The target is a DUF370 domain-containing protein from Eubacteriales: MILHIGAREMVFLKDIVAIIRYEGLSQSKDGKSYLGELKAQNHLVDISGGRPSSLVVLKDGRCYLSAISAPTLLHRYEEGGLLDGDEQL

The starting binder is an antibody Fv with a heavy and a light chain: VH: QVQLVQSGAEVKKPGASVKLSCKASGFTFTNYYMSWVRQAPGQGLEWMGEIDLGSGSTNYAQKFQGRVTITADTSTSTAYMELSSLRSEDTAVYYCARQDAPAVRTENYFILRSGPSWGQGTLVTVSS VL: DIQMTQSPSSLSASVGDKVTITCHASQGIIIILAWYQQKPGKAPKPLIYAASNLESGVPSRFSGGGSGADYTLTISSLQPEDFATYYCQQDLRLPLTFGQGTKVEIK

In silico complex, binder last:
Amino acid sequence: MILHIGAREMVFLKDIVAIIRYEGLSQSKDGKSYLGELKAQNHLVDISGGRPSSLVVLKDGRCYLSAISAPTLLHRYEEGGLLDGDEQL
Amino acid sequence: QVQLVQSGAEVKKPGASVKLSCKASGFTFTNYYMSWVRQAPGQGLEWMGEIDLGSGSTNYAQKFQGRVTITADTSTSTAYMELSSLRSEDTAVYYCARQDAPAVRTENYFILRSGPSWGQGTLVTVSS
Amino acid sequence: DIQMTQSPSSLSASVGDKVTITCHASQGIIIILAWYQQKPGKAPKPLIYAASNLESGVPSRFSGGGSGADYTLTISSLQPEDFATYYCQQDLRLPLTFGQGTKVEIK
């Protein structure tokens, strides 16, 4: 089963470690430190078009900044993912 | 009920190989990863690698790369771990462990894995 | 690889004592940390996931905390069945790594 995370990127559900609200992450000391480490390691892939809403954390260390909100991605995750689809309203 | 039942104890000589089994029940086998973790006598836990039980894709810890082979048979719901070129320091209890389902939501963090289900362990003794 | 360092390596305590075990990660792990209890001859038993969430059936005297790179396991009033070895584990990225363990012994 796969999850569409924006910009035609798809990931397997079982490979997802966490889905995090970008606002909360970017405003906390620990979140800023983590984002800085991801950038320094070249593990952060921005697919948000400069408007990040969520961070999708994968088990291999890659992270995607997505324009899709964390609640929307979590809802898709709980429904077993989507093959192709629009964001929910 | 999730159950992971491992094969019995093995005694091997240096240079031999061992293949251990982990038979699963109580869940949809192909939806999960299975990890193998070992523990030498009096020592801590050491993650060896994992398999995607659906695709057969594996990830190995660098220390074991080239000596470990993890496989699965979906028709029997059984995972296997084979360790080659055995040495005395490979004497350990070997565990299989299944990654568990998504677990916690907070205001900002949706952490999507909880602690694993463990097999009972298999002792492998390597001695001359 | 993310290195996990526990402190102390061992401790002696009496029934009723408060016990605190710390775990340090070599980089931030954003609360994606587990704690395990292990008794001799037994498989590890999951205690805590996501730094602070008790596994099903785990007594409320166990608690976890921390953030970033530094985490704690606390047993508020040690019971006879709590004498065991405790391990932390990061579950953020491969390879998964454990702390070296903390043996809690009866005084």

At the site, the heavy chain's CDR-H3 loop runs along the target's strand from Val17 to Arg21 and reaches the helix bearing Leu74, Tyr77 and Glu78. The other heavy loops meet the target's Lys14, Asp15 and Lys59, while the light chain extends to its Asp30, Tyr34 and Gln41.

Numbering is sequential along each chain. Binder residues are marked heavy or light, and unmarked residues belong to the target. Every structure and binding change here comes from computation, with nothing measured at the bench.

Does a mutant with heavy Y33F, light D91N and light L92A bind more tightly or more loosely than the starting design? More loosely, by prediction. Without its hydroxyl, heavy Phe33 keeps packing on Lys14 but loses the hydrogen bond to Asp15 and the packing on Lys59. Light Ala92 gives up Tyr34, and light 91 only grazes Val17 either way. Either loss could matter, and the starting design remains the current lead.

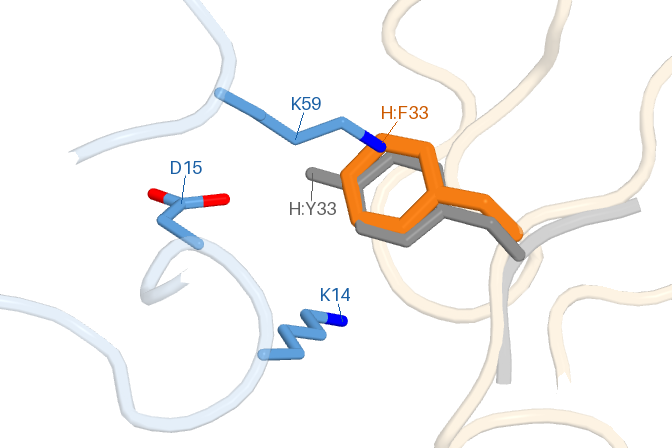
Heavy Y33F beside Lys14, Asp15 and Lys59, with the old side chain gray, the new one orange and the target's residues blue. Each close-up shows one of several predicted models, with close polar atoms joined by dashes; the text follows the consensus of the predictions, so the two can differ.

Does heavy D52R reduce affinity for the target? Yes, predicted affinity falls sharply. Heavy Asp52 packs on Lys14 and forms a salt bridge with it. The mutant has no reliable pose, but swapping an acid for a long, positive side chain beside a lysine plausibly turns attraction into repulsion.

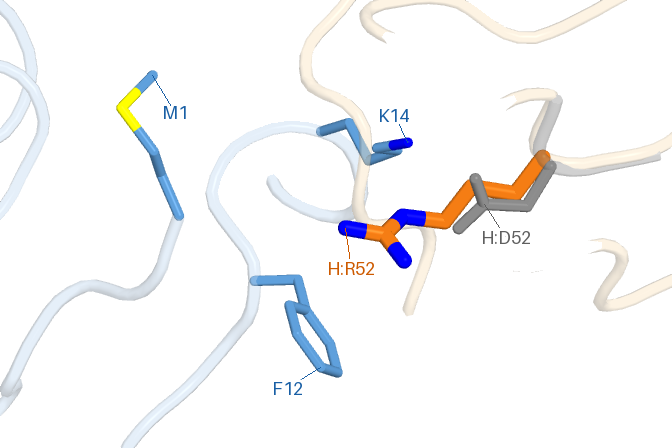
Heavy D52R, laid onto the earlier design's pose, with Met1, Phe12 and Lys14.

Could light L92E weaken the interaction? Unlikely; it is predicted to stay similar, and the current lead stands. Light Glu92 packs on Tyr34 as the leucine did and adds a hydrogen bond to it, while light Gly68 loses its backbone bond to Asp30. This spot apparently tolerates a polar side chain.

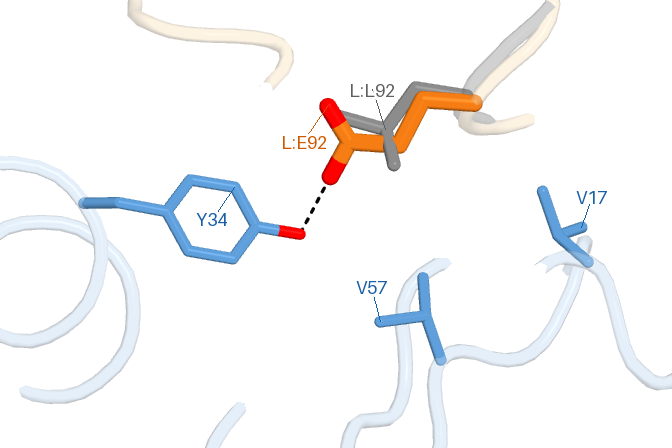
Light L92E with Val17, Tyr34 and Val57.

True or false: heavy Y109G would boost affinity. False; computed affinity stays about level, so the edit is not kept. The packing of heavy Tyr109 on Ile20 disappears, and nearby contacts with Ile19, Arg21 and Glu78 go too. The contacts don't explain why this costs so little, but the ring seems dispensable.

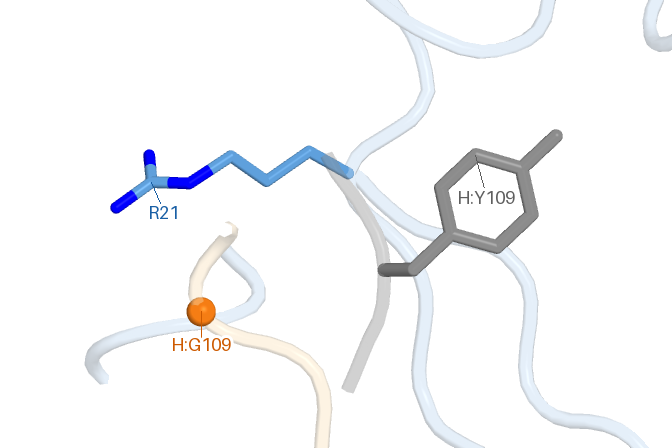
Heavy Y109G near Arg21, with the old binder laid onto the new pose.

Which way does binding move with heavy G54A, heavy E107Q and light L92F? Steeply downward, in the prediction. In the current lead, heavy Gly54 brushes Lys14, heavy Glu107 makes a backbone hydrogen bond to Arg21, and light Leu92 rests on Tyr34. The mutant cannot be placed with confidence, leaving the cause open.

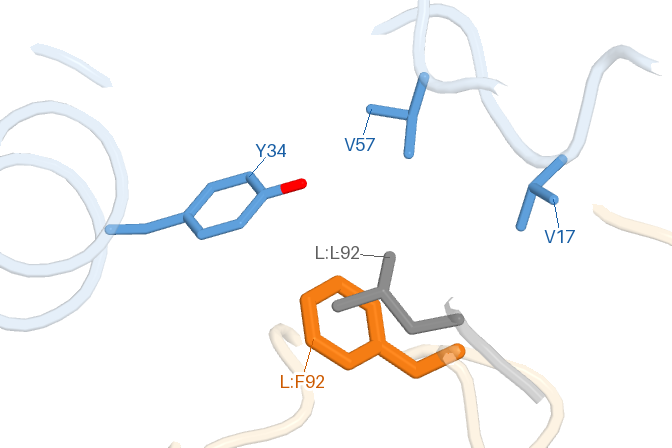
Light L92F with Val17, Tyr34 and Val57.

Do heavy N31S, Y33D and R113L make the grip tighter or looser? Much looser, as modelled. Heavy Asn31 hardly touches Lys14, but the other edits remove the tyrosine serving Lys14, Asp15 and Lys59 and the arginine packed on Val17. No dependable pose emerges, though an aspartate near Asp15 could be unwelcome.

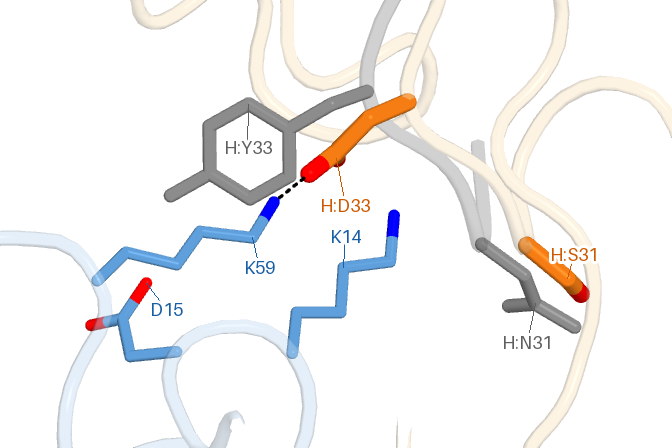
Heavy Y33D and N31S with Lys14, Asp15 and Lys59.

Does combining heavy Y33L, heavy N108V and light Q27G reduce affinity? Yes, a large drop is predicted. Leucine cannot reproduce heavy Tyr33's hydrogen bond to Asp15, nor can glycine supply light Gln27's side chain for Gln41. Heavy Asn108 pairs with Arg21 through the backbone, which valine could in principle preserve, but the pose is too uncertain to tell.

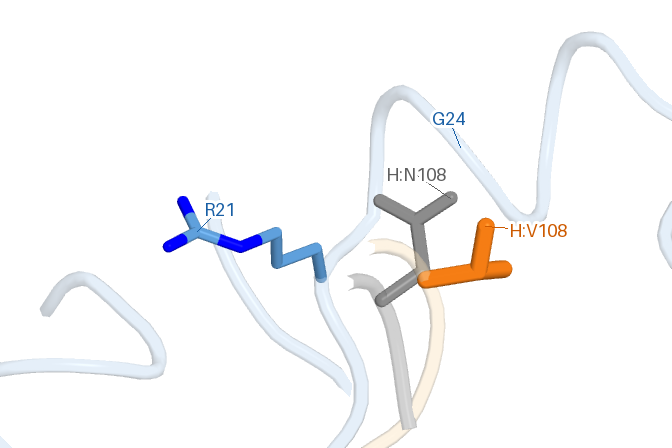
Heavy N108V with Arg21 and Gly24.

Could heavy F110H weaken the interaction? Unlikely; it is predicted to strengthen it, and this mutant becomes the current lead. Heavy His110 keeps the backbone bond to Ile19 and the packing on Ala70 and Leu74, but stops packing on Ile19. Heavy Ile111 now settles against Ile19, Leu74 and Tyr77, while heavy Leu112 lets go of Ile16, Val17 and Ile19. The gain may come from this rearrangement more than from histidine itself.

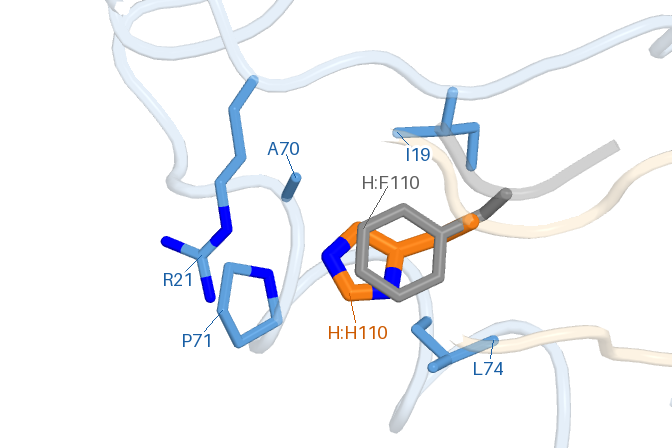
Heavy F110H with Ile19, Arg21, Ala70, Pro71 and Leu74.

True or false: heavy N31K, heavy H110Y and light I30V would boost affinity. False; predicted affinity goes down. Heavy Tyr110 adds packing on Ile19 and Pro71, and the loop shifts back, with heavy Leu112 engaged and heavy Ile111 released. Light Val30 still packs on Tyr34, and heavy Lys31 stays marginal, though it brings positive charge near Lys14. The contacts single out no culprit.

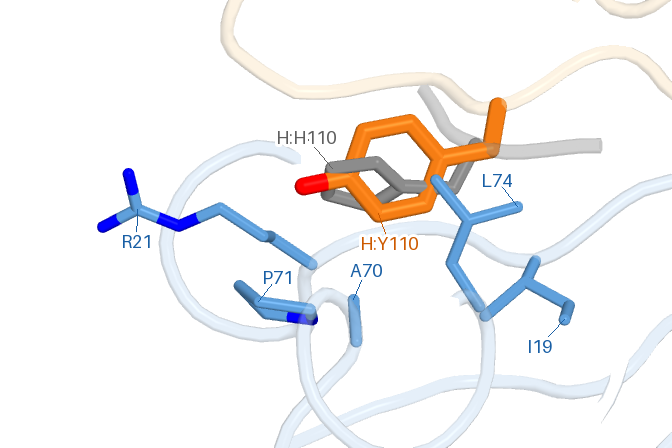
Heavy H110Y with Ile19, Arg21, Ala70, Pro71 and Leu74.

In which direction do heavy R105K, H110Y and L112F shift binding? Upward, by prediction, and all three pass into the current lead. Heavy Lys105 stays on Leu74 and restores a salt bridge with Glu78. Heavy Tyr110 adds packing on Ile19 and a hydrogen bond to Arg21.

Where heavy Leu112 packed only on Ala18, the phenylalanine covers Ile16 through Ile19, Leu74 and Tyr77, and bonds to the Val17 backbone. Heavy Ile111 withdraws. A broad ring seems well suited to this hydrophobic surface between strand and helix, although the edits share the credit.

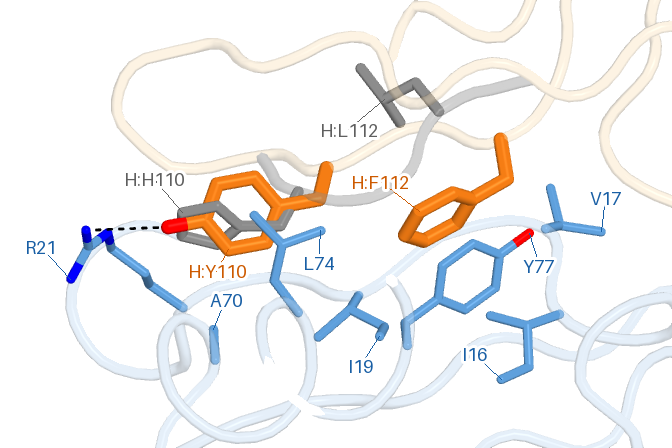
Heavy H110Y and L112F with Ile16, Val17, Ile19, Arg21, Ala70, Leu74 and Tyr77.

Is a mutant with heavy Y32N, E107N and N108Y a tighter or looser binder than the current lead? Far looser, according to the model. The backbone bonds to Arg21 survive, but heavy Tyr108 packs on Gly24 where the asparagine packed on Arg21. Heavy 32 loses its faint touch on Lys14, and light Leu94 stops packing on Lys59. These modest changes don't fully explain so large a fall.

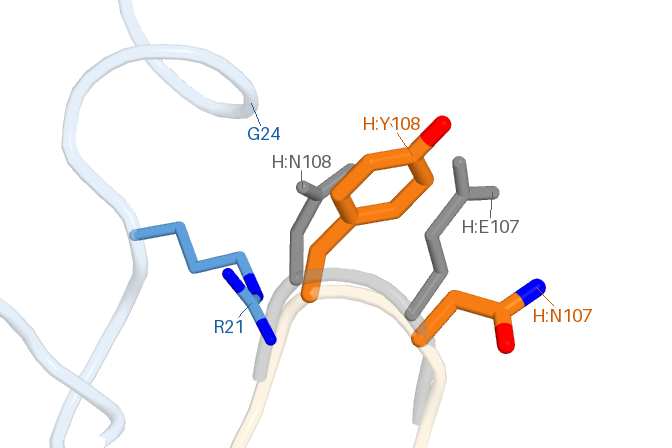
Heavy N108Y and E107N with Arg21 and Gly24.

Do heavy Y33D, E107D and F112L lower affinity? Yes, the computed affinity is lower. Heavy Asp33 forms a salt bridge with Lys59 but gives up the tyrosine's packing and its bond to Asp15. Heavy Asp107 keeps the backbone bond to Arg21, while heavy Leu112 no longer packs on Val17, Ala18 or Leu74. The new charge pair apparently cannot make up for the lost rings.

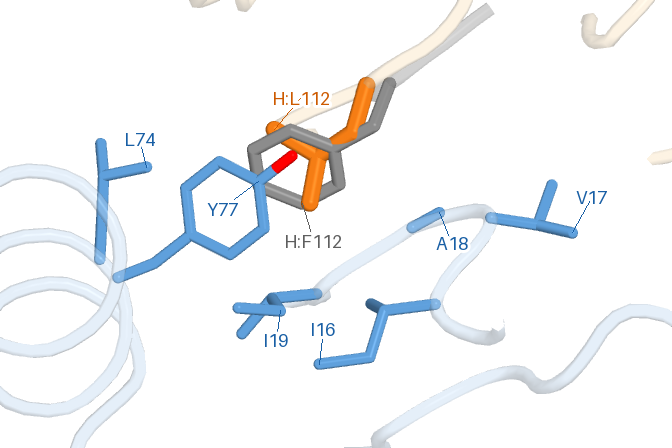
Heavy F112L with Ile16, Val17, Ala18, Ile19, Leu74 and Tyr77.

Could heavy Y109W, F112M and R113M weaken the interaction? Yes, they are expected to weaken it greatly. Heavy Trp109 reaches Leu25 as well as Ile20, and heavy Met113 keeps Val17 while removing a positive charge near Lys59. Both look helpful, yet heavy Met112 loses packing on Val17 and Ala18, the Glu78 salt bridge breaks, and heavy Asp52 sits close to the like-charged Asp15. The damage may be spread across the interface.

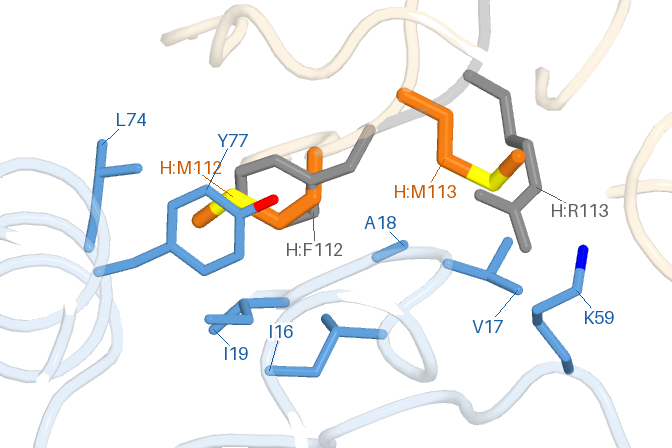
Heavy F112M and R113M with Ile16 through Ile19, Lys59, Leu74 and Tyr77.

True or false: heavy F112L, light I32V and light L92P would raise affinity. False; it drops a long way in the prediction. Heavy Leu112 retreats to Ala18 and loses its backbone bond to Val17, while heavy Ile111 moves onto Ile19 and Leu74. The Glu78 salt bridge also goes. Light Val32 still packs on Val17, and light 92 makes only glancing contact before and after, though proline could strain its loop.

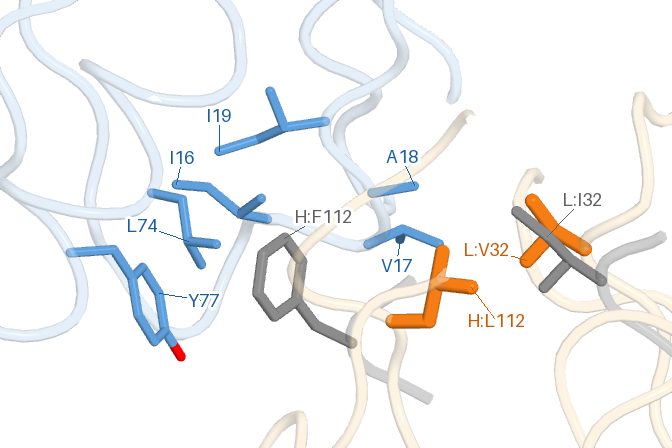
Heavy F112L and light I32V with Ile16 through Ile19, Leu74 and Tyr77.

Where does binding go with heavy Y33N, N108Y and Y110I? Sharply down, as computed. Heavy Asn33 only skims Lys14 and Lys59, and heavy Ile110 loses the tyrosine's hold on Ile19, Arg21, Ala70 and Leu74. Heavy Tyr108 again turns to Gly24. With the backbone bonds to Ile19 and Arg21 both gone, the loop seems to have partly peeled off the strand.

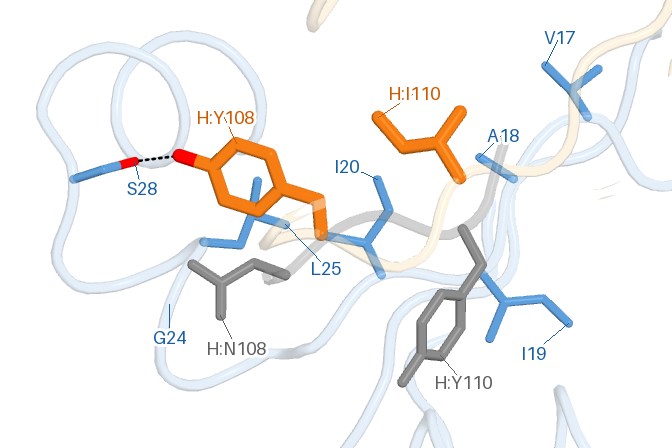
Heavy Y110I and N108Y with Val17 through Ile20, Gly24, Leu25 and Ser28.

Would heavy Y33G, K105N and Y109F tighten or loosen binding? The model has them loosening it considerably. Heavy Phe109 packs on Ile20 just as tyrosine did, but neither heavy Gly33 nor heavy Asn105 keeps steady contact with the target. The likely costs are the vacated space by Lys14 and Lys59 and the lost hold on Leu74 and Glu78.

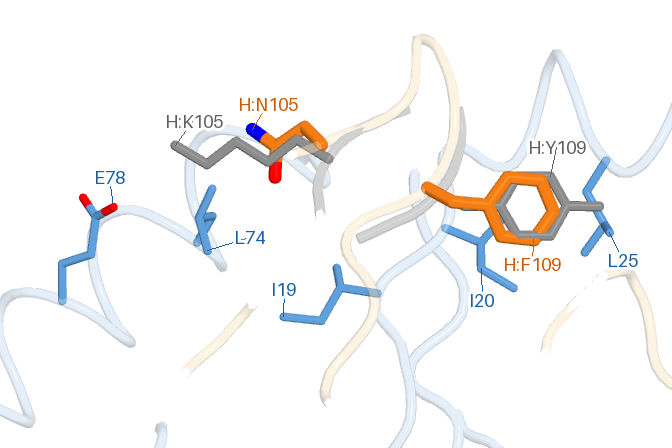
Heavy Y109F and K105N with Ile19, Ile20, Leu25, Leu74 and Glu78.

Does heavy Y110H reduce affinity? Yes, predicted affinity declines. Histidine keeps the backbone bond to Ile19 and packs on Ile19 and Leu74, but misses Ala70 and the hydrogen bond to Arg21. This lone edit shows that tyrosine is favored here in the current lead. Histidine helped earlier, against phenylalanine and beside heavy Leu112, so the best ring may depend on its neighbors.

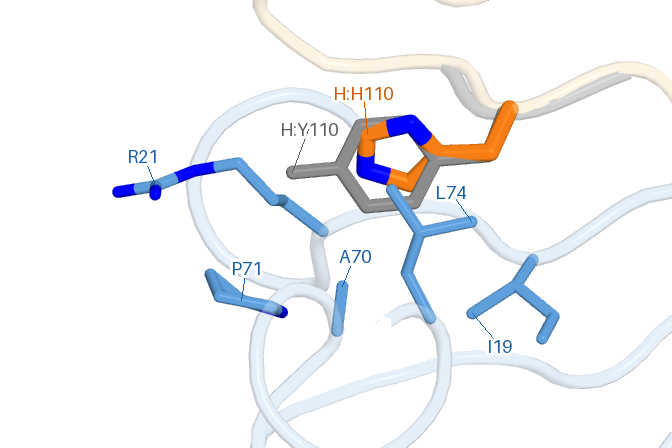
Heavy Y110H with Ile19, Arg21, Ala70, Pro71 and Leu74.

Could heavy A103I, N108D and Y109I weaken the interaction? Unlikely; they are predicted to strengthen it, and the mutant becomes the current lead. Heavy Ala103 had no steady contact, whereas isoleucine packs on Leu74, Tyr77 and Glu78. Heavy Asp108 keeps the backbone bond to Arg21 and adds a salt bridge, though heavy Tyr110 loses its own bond to that arginine. Heavy Ile109 packs on Ala18 as well as Ile20. Each edit suits its surroundings, but their contributions cannot be separated.

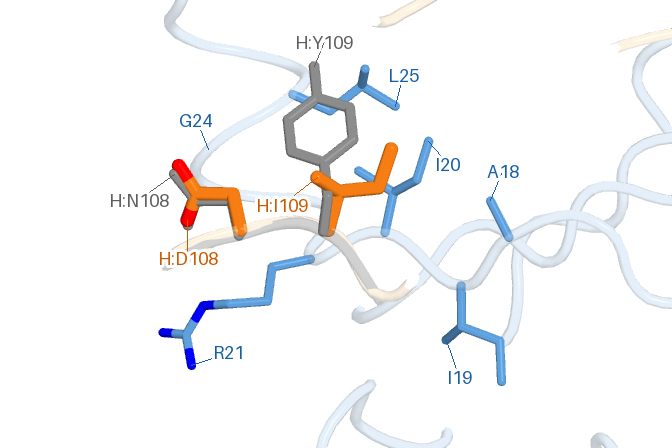
Heavy N108D and Y109I with Ala18 through Arg21, Gly24 and Leu25.

That mutant is the best design overall, with a confidently modelled interface and far better predicted binding than the start. It carries heavy A103I, R105K, N108D, Y109I, F110Y and L112F, all in CDR-H3: VH: QVQLVQSGAEVKKPGASVKLSCKASGFTFTNYYMSWVRQAPGQGLEWMGEIDLGSGSTNYAQKFQGRVTITADTSTSTAYMELSSLRSEDTAVYYCARQDAPIVKTEDIYIFRSGPSWGQGTLVTVSS VL: DIQMTQSPSSLSASVGDKVTITCHASQGIIIILAWYQQKPGKAPKPLIYAASNLESGVPSRFSGGGSGADYTLTISSLQPEDFATYYCQQDLRLPLTFGQGTKVEIK

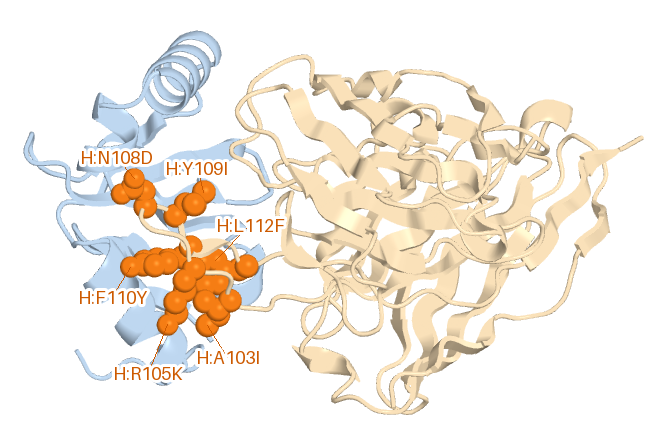
The final complex, with the target pale blue, the binder pale orange and the side chains that differ from the start as orange spheres.

For this target, the predictions favor a CDR-H3 that bonds backbone to backbone with Val17, Ile19 and Arg21 while covering the hydrophobic surface between that strand and the helix. The best design does this with phenylalanine at heavy 112, tyrosine at heavy 110 and isoleucine at heavy 103. Heavy 109 is more forgiving, and isoleucine serves there.

Around that core, the predictions favor complementary charges: aspartate at heavy 52 for Lys14, aspartate at heavy 108 for Arg21, and lysine at heavy 105 for Glu78. Heavy Glu50 pairs with Lys59, though it was never varied. Tyrosine at heavy 33 offers both a ring for the lysines and a hydroxyl for Asp15, and every mutant replacing it fares worse, always alongside other edits. No light-chain edit is carried forward.

The clearest thing to avoid is arginine at heavy 52, beside Lys14. With less certainty, since these edits come in combinations, the predictions also disfavor tyrosine at heavy 108, isoleucine at heavy 110, and trading the phenylalanine at heavy 112 for leucine or methionine.